Engineer: How does a binder grip a surface crowded with carboxylates, with only a few nonpolar side chains among them? That is the problem at this mostly helical site on a barstar (barnase inhibitor) domain-containing protein.

The target sequence, possibly a single domain of the protein, is: MKIYSADTWTVEELREQAADAGRRVLVIPAADTKRAVLQTFGEVLDFPEHYGVNLDALNDSLHDFADTVTDDGKEPLTFIWQVPAAFRSDRSFGIICEILQDAESYAGKGLSVITVCL

The starting design, a 94-residue minibinder, is: SDNYEAQRANLKILLAYDKLAKAVRKAAERLKKKGVRSEAVRIGEELIEEFNEIKAKYPDYSGDPEEVKRDFGKIDKPLREVLAKLEEEEKAAQ

Folding the sequences together gives this model.
Amino acid sequence: MKIYSADTWTVEELREQAADAGRRVLVIPAADTKRAVLQTFGEVLDFPEHYGVNLDALNDSLHDFADTVTDDGKEPLTFIWQVPAAFRSDRSFGIICEILQDAESYAGKGLSVITVCL
Amino acid sequence: SDNYEAQRANLKILLAYDKLAKAVRKAAERLKKKGVRSEAVRIGEELIEEFNEIKAKYPDYSGDPEEVKRDFGKIDKPLREVLAKLEEEEKAAQ
Repeated sequence: MKIYSADTWTVEELREQAADAGRRVLVIPAADTKRAVLQTFGEVLDFPEHYGVNLDALNDSLHDFADTVTDDGKEPLTFIWQVPAAFRSDRSFGIICEILQDAESYAGKGLSVITVCL
Repeated sequence: SDNYEAQRANLKILLAYDKLAKAVRKAAERLKKKGVRSEAVRIGEELIEEFNEIKAKYPDYSGDPEEVKRDFGKIDKPLREVLAKLEEEEKAAQ
């Protein structure tokens, strides 16, 4: 998982780079709290109705999502996760990073995660 | 705060068992799609149910890491053994 500062690379530049490389791009907008971040992931990735909006549910849903995108001939996907200073200080930031790194590793070349620290 | 280090330890345990359980589930599903209804498929499905029951005890990676290790340790060997059997059956079904 690559981590950038918004001072160095804008989200728009990173989105364009991924799209130019033939990748689908989803932007996960900045949110300030654990619950808001988890809700935002569920909304952008269209997680199912039973998504519990917790760390376990994020991990389970990301692995299921990775299974749907890891297929021969399908365009690989890039997540761009925007992280504000308020959430970068949150204890769940490190845990969510580990969950995202695990999902990226599980999916192989089918999923890439970019984190942009605002 | 006092649970943060325990939560991180539990996350690593759960990520490892999530992968193992998912491998068992996928192997059993592939065999069922081919019409195979072996004892290994049945045992695999039962172990996945047990895995989910254990996981439900520790929401958001909560709990004492020693208890988490102990609970998942009960199904570690069974999961690995059934996965090996399922993989053998997949090879034979090809």

Analyst: Every structure and binding effect here is predicted, and none is measured. Each round is compared with the reference, meaning the best design so far.

Engineer: What is the expected binding outcome of Ser1→Asp?

Analyst: Probably unchanged binding. At the binder's N-terminus, serine only grazes target Arg91, whereas aspartate forms a salt bridge with it. Elsewhere, binder Arg8 gains contact with target Ile95, while binder Lys22 loses its bridge to target Asp67. These changes may cancel, and the starting design remains the reference.

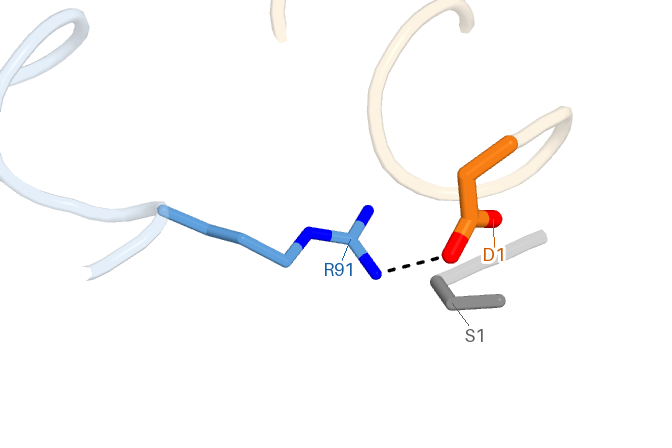
Ser1→Asp beside target Arg91, with the old binder overlaid on the new pose, the old side chain gray, the new one orange and the target residue blue. The close-ups each come from a single predicted structure, whose polar contacts are dashed; only those that persist from model to model count as bonds in the text.

Engineer: Does Leu11→Gly/Tyr61→Arg improve binding to the target?

Analyst: No, it makes predicted binding far worse. In the reference, Leu11 on the binder's first helix rests against target Ile95 and Glu98, and Tyr61, in a binder loop, lies against target Leu55 and Asp56. The variant cannot be placed reliably on the target. Lost nonpolar packing is a plausible cause, but the pair doesn't reveal either mutation's share.

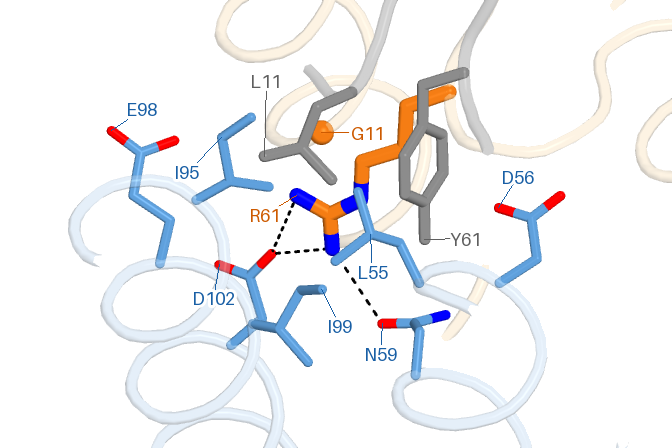
Leu11→Gly/Tyr61→Arg, with target Leu55, Asp56, Ile95 and Glu98.

Engineer: Does the Lys19→Arg variant hold on to the target more tightly?

Analyst: Seemingly yes, going by the prediction. Lysine at this first-helix position forms a salt bridge with target Asp102. Arginine keeps it and also lies against target His63 and Tyr106, while binder Leu11 picks up target Ile99. The broad, flat guanidinium group probably suits a spot where an acid sits beside aromatic rings. This variant becomes the reference.

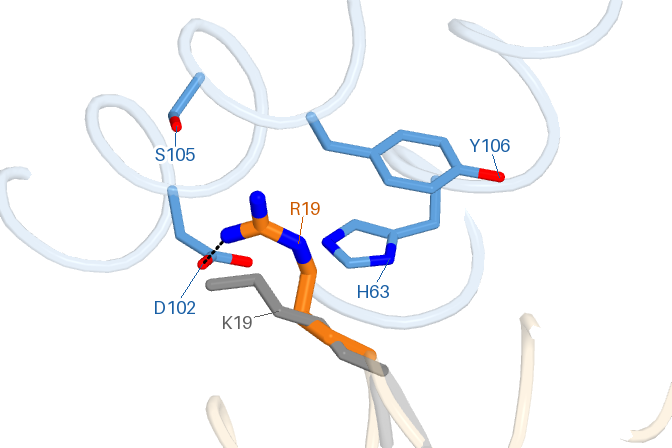
Lys19→Arg among target His63, Asp102, Ser105 and Tyr106.

Engineer: Is Lys22→Gln likely to gain or lose affinity?

Analyst: It is expected to lose affinity. Binder Lys22, one helical turn further along, pairs with target Asp64 and Asp67 and touches target His63 and Tyr106. Glutamine retains only the histidine contact. Being neutral, it cannot form those salt bridges, which likely explains the loss. Lysine stays.

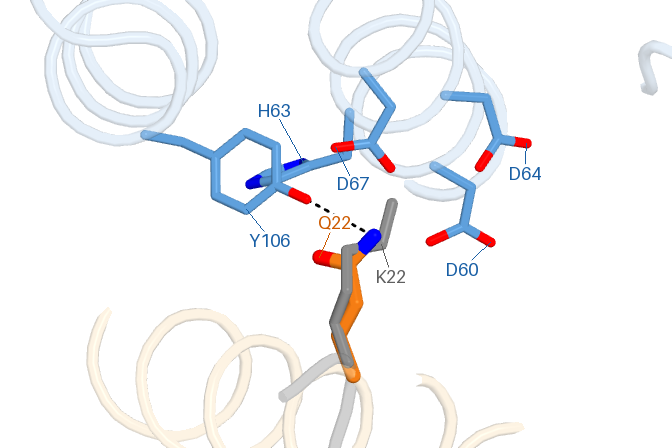
Lys22→Gln with target His63, Asp64, Asp67 and Tyr106.

Engineer: What should we expect from Asp60→Tyr in the binder?

Analyst: Greatly diminished binding is predicted. This loop aspartate forms a salt bridge with target Lys34 and hydrogen bonds to the backbone of target Leu55 and Asp56. With tyrosine, no dependable bound arrangement emerges. The small carboxylate seems to anchor the loop in a way a bulky neutral ring cannot, despite the like charge of target Asp56 nearby. The aspartate is kept.

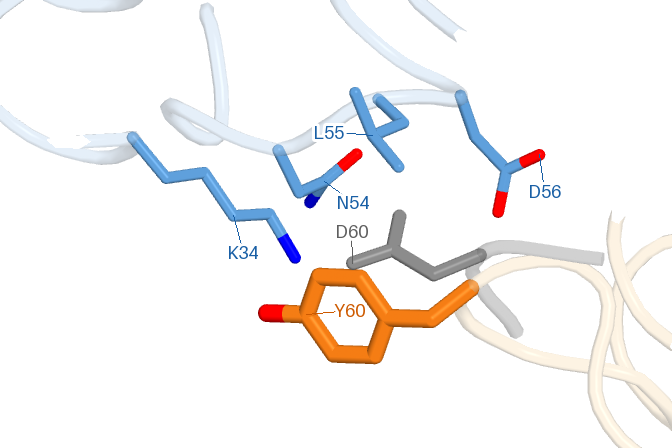
Binder Asp60→Tyr, overlaid on the earlier design's pose, with target Lys34, Asn54, Leu55 and Asp56.

Engineer: Does Arg25→His improve binding?

Analyst: No, it's predicted to be roughly neutral. Arg25, on the binder's first helix, only brushes target Asp64, and histidine makes no lasting contact. There is apparently little to lose here, and the reference stands.

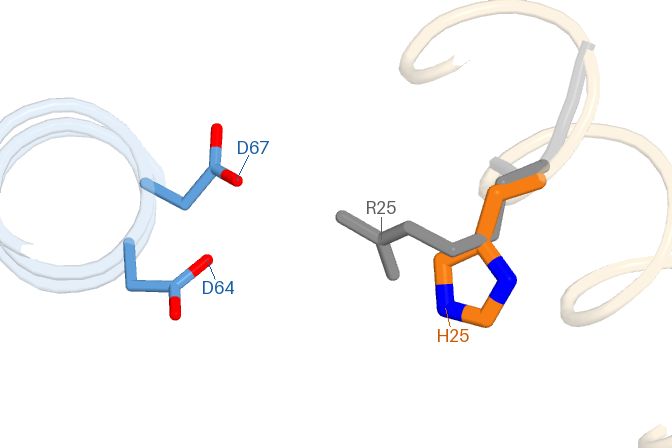
Arg25→His with target Asp64 and Asp67.

Engineer: Does the Lys22→Tyr variant hold on more tightly?

Analyst: Seemingly not; its modelled grip loosens. Tyrosine preserves the packing against target His63 and Tyr106 and adds some against target Asp67. However, the salt bridges to target Asp64 and Asp67 become hydrogen bonds. Together with the glutamine result, this suggests that the two acids favor a positive partner over a neutral donor. The mutation is dropped.

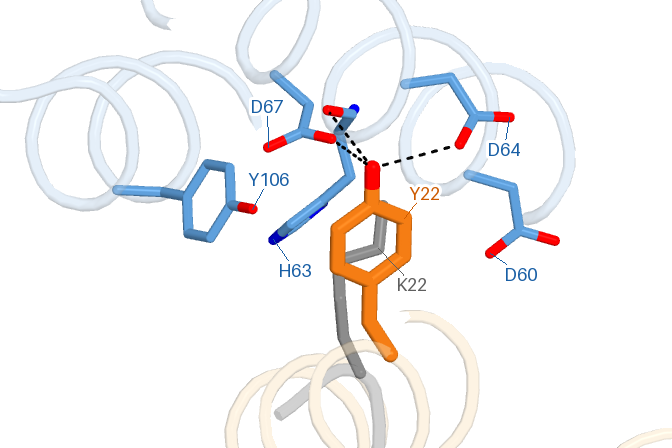
Lys22→Tyr with target His63, Asp64, Asp67 and Tyr106.

Engineer: Assess whether Lys12→Glu is likely to gain or lose affinity.

Analyst: A loss of affinity is predicted. Lys12 reaches from the binder's first helix to form a salt bridge with target Glu98, while glutamate finds no steady partner. Reversing the charge removes an attraction and may add repulsion from this acidic surface, so Lys12 remains.

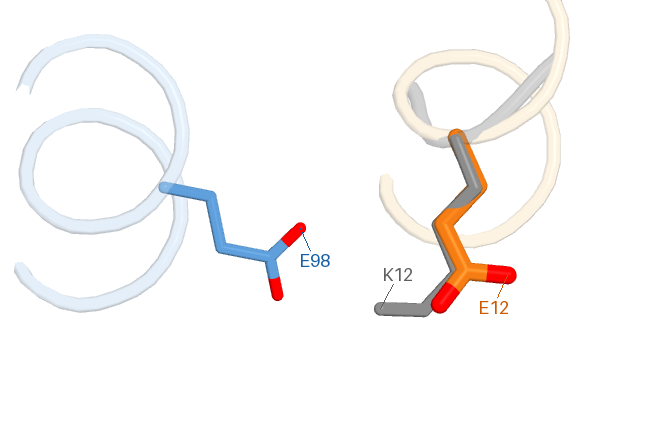
Lys12→Glu with target Glu98.

Engineer: What is the expected outcome of Tyr4→Trp?

Analyst: Probably diminished binding. Tyr4, early in the binder's first helix, sits against target Arg91 and Ile95. Tryptophan still touches that arginine and hydrogen bonds to its backbone, but loses the isoleucine. The larger ring may fit this nonpolar patch less well, and the reference keeps tyrosine.

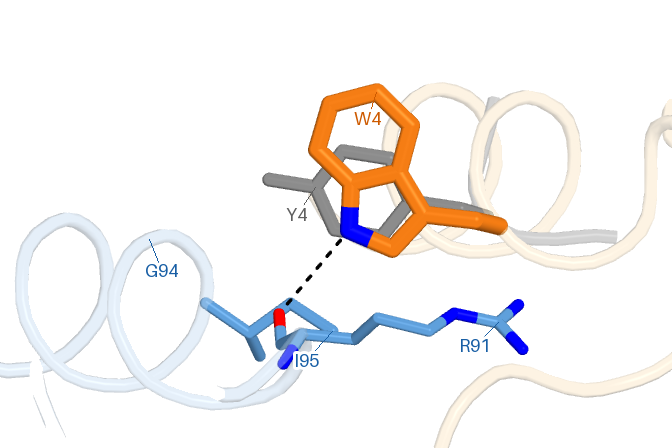
Tyr4→Trp with target Arg91, Gly94 and Ile95.

Engineer: Does Tyr61→Gly improve binding?

Analyst: No, computed binding is far worse. Glycine removes the ring that covers target Leu55 and Asp56, and the variant has no trustworthy position on the target. Because this mutation comes alone, it points directly to binder Tyr61 as important. Lost packing is the likely reason, perhaps compounded by a more flexible loop.

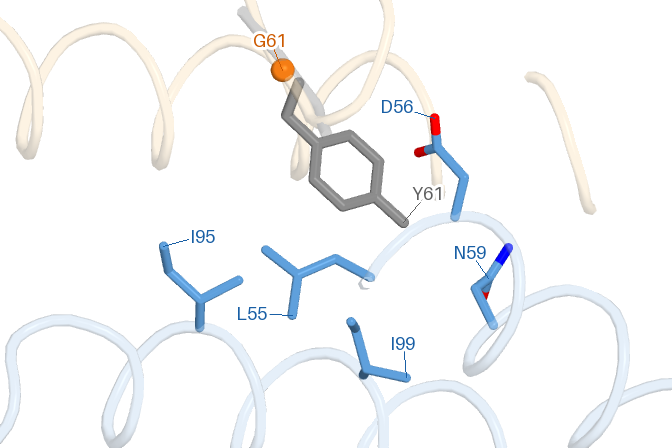
Tyr61→Gly with target Leu55, Asp56, Asn59, Ile95 and Ile99.

Engineer: Does the Asp18→Arg/Lys55→Trp variant grip the target more tightly?

Analyst: Seemingly not; its predicted grip loosens greatly. In the reference, Asp18 on the binder's first helix hydrogen bonds to target Asn59, though it lies near the like charge of target Asp60. Lys55, on the binder's second helix, forms a salt bridge with that same acid. The variant's placement is too uncertain to assign contacts. Lost polar interactions or added bulk could be responsible, at either position, and neither mutation is kept.

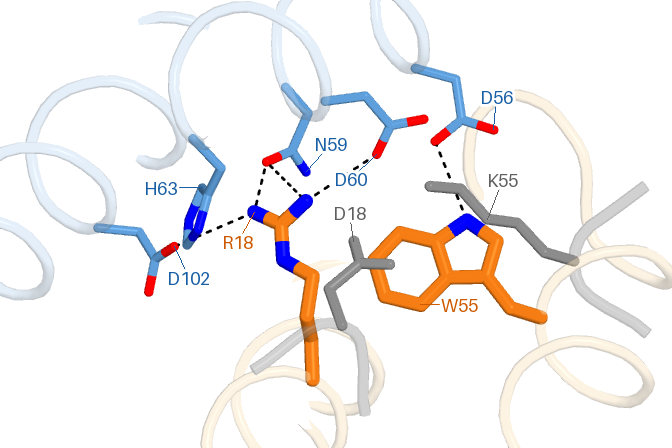
Asp18→Arg/Lys55→Trp with target Asp56, Asn59, Asp60 and His63.

Engineer: Is Leu15→Ile/Tyr61→Arg likely to gain or lose affinity?

Analyst: It is expected to lose a great deal. Leu15 on the binder's first helix normally touches target Asp102, and binder Tyr61 covers target Leu55 and Asp56, but this variant yields no convincing complex. Every replacement of Tyr61 so far accompanies a large loss, so removing the ring may be enough. The effect of isoleucine alone stays unknown.

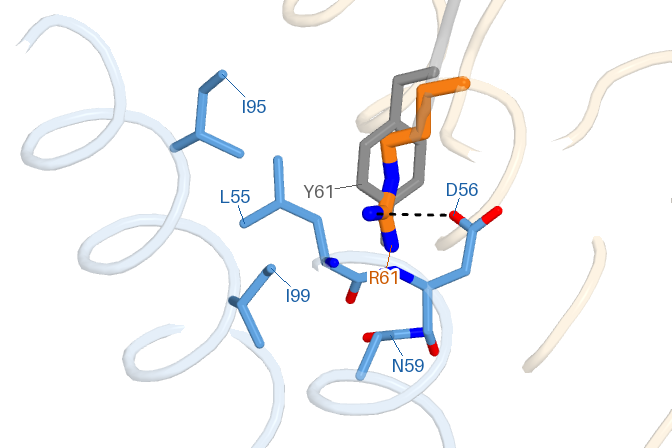
Tyr61→Arg with target Leu55, Asp56, Asn59, Ile95 and Ile99.

Engineer: What binding outcome is expected for Lys22→Arg?

Analyst: Probably much improved binding. Arginine keeps lysine's salt bridges to target Asp64 and Asp67 and its packing against target His63 and Tyr106, and adds a hydrogen bond to the backbone of target Asp60. Binder Lys26 also settles against target Asp67. Arginine appears to supply the charge that glutamine and tyrosine lack, with more hydrogen-bonding reach than lysine. The new reference carries both Arg19 and Arg22.

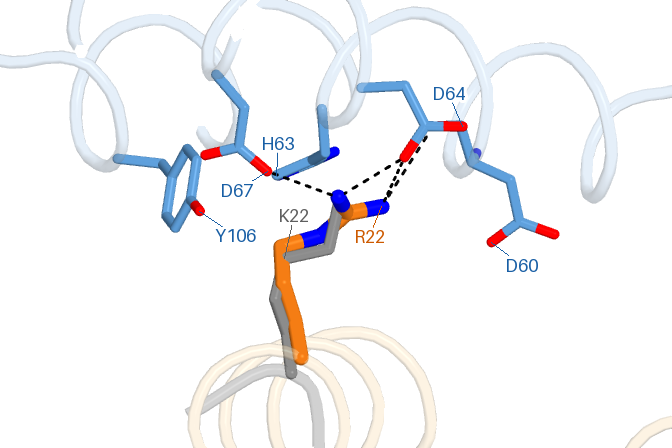
Lys22→Arg with target Asp60, His63, Asp64, Asp67 and Tyr106.

Engineer: Does Leu15→Ser improve binding?

Analyst: No, it makes modelled binding far worse. Serine trades leucine's packing against target Asp102 for a hydrogen bond. Other contacts shift along the helix: binder Tyr4 moves from target Arg91 to Gly94, binder Lys12 loses its bridge to target Glu98, and binder Lys26 loses its hydrogen bond to target Tyr106. Leucine's bulk may help seat the whole helix, even opposite a charged residue, and it stays.

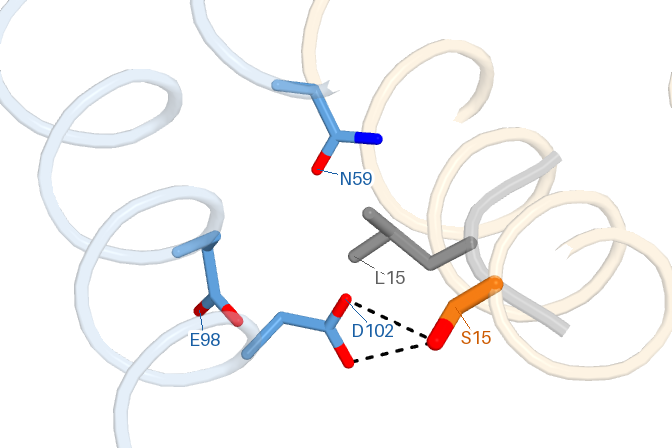
Leu15→Ser with target Asn59, Glu98 and Asp102.

Engineer: Does the Leu11→Tyr/Arg19→Lys variant hold on more tightly?

Analyst: Seemingly not; its grip is predicted to be far looser. At binder position 11, tyrosine still touches target Glu98 and Ile99 and hydrogen bonds to the glutamate's backbone, but gives up target Ile95. At position 19, lysine keeps the bridge to target Asp102 but loses arginine's hydrogen bonds to that residue's backbone and to target Ser105, along with contact with target Tyr106. The earlier Lys19→Arg round suggests that the reversal costs something, but tyrosine's share is not isolated. The reference is unchanged.

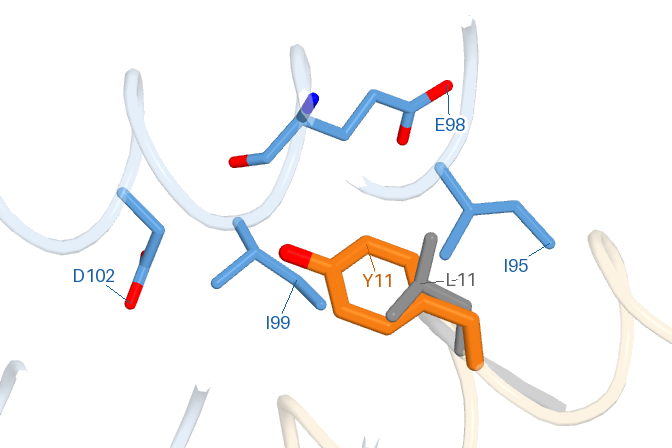
Leu11→Tyr with target Ile95, Glu98, Ile99 and Asp102.

Engineer: Assess whether Asn3→Glu/Lys55→Arg is likely to gain or lose affinity.

Analyst: It is expected to gain affinity. Position 3, on the binder's first helix, has no stable target contact with either side chain. At binder position 55, lysine touches target Asp56 and pairs with target Asp60, whereas arginine pairs with Asp56. Binder Tyr61 shifts from target Asp56 to Ile99, and binder Lys26 loses its hydrogen bond to target Tyr106. The new pairing and a more nonpolar neighbor for the ring may help, but neither mutation can be credited alone. Both enter the reference.

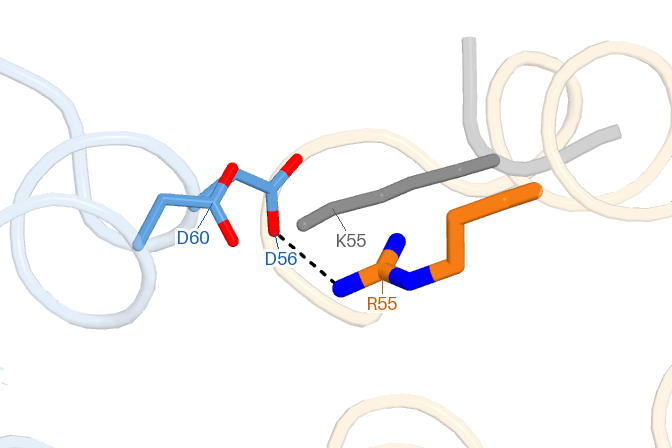
Binder Lys55→Arg with target Asp56 and Asp60.

Engineer: Which design comes out best overall?

Analyst: The one carrying Asn3→Glu/Lys19→Arg/Lys22→Arg/Lys55→Arg. It is predicted to bind far better than the start, and its interface is modelled with confidence.

Its sequence is: SDEYEAQRANLKILLAYDRLARAVRKAAERLKKKGVRSEAVRIGEELIEEFNEIRAKYPDYSGDPEEVKRDFGKIDKPLREVLAKLEEEEKAAQ

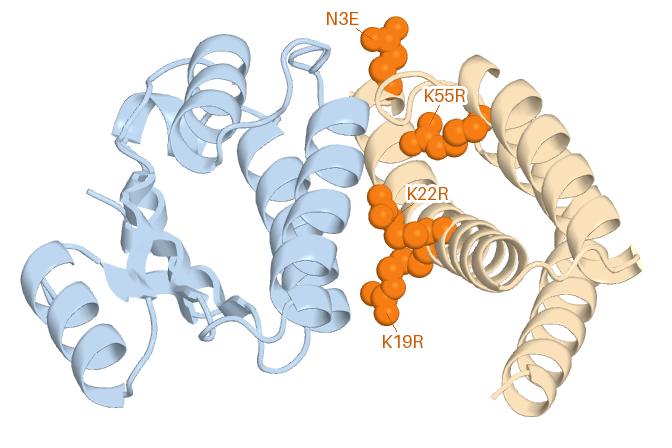
The whole final complex, with the target pale blue, the binder pale orange and the side chains that differ from the start as orange spheres.

Engineer: So what does this target want from a binder?

Analyst: The predictions favor arginine at binder positions 19 and 22, where it can pair with acids and lie against rings. Arg19 meets target Asp102 and Tyr106, and Arg22 meets target Asp64, Asp67, His63 and Tyr106. Binder Lys26 extends that positive face to target Asp67 and Asp71, though it is never varied. Binder Arg55 opposite target Asp56 is favored too, with evidence only alongside Glu3.

They also favor packing residues of the existing size: binder Tyr4 and Leu11 over target Ile95, and binder Leu15 against target Glu98 and Asp102. In the binder's loop, Asp60 should keep its carboxylate for target Lys34 and the nearby backbone, and Tyr61 its ring for target Leu55 and Ile99. Binder Asp18 facing target Asn59 seems worth keeping, although its support, like that for Leu11, comes only from paired mutations.

The changes to avoid in the binder are neutral residues at 22, a negative charge at 12, tryptophan at 4, a small polar residue at 15, and removal of either loop anchor. In these predictions, a new hydrogen bond repeatedly fails to make up for a lost salt bridge or lost packing.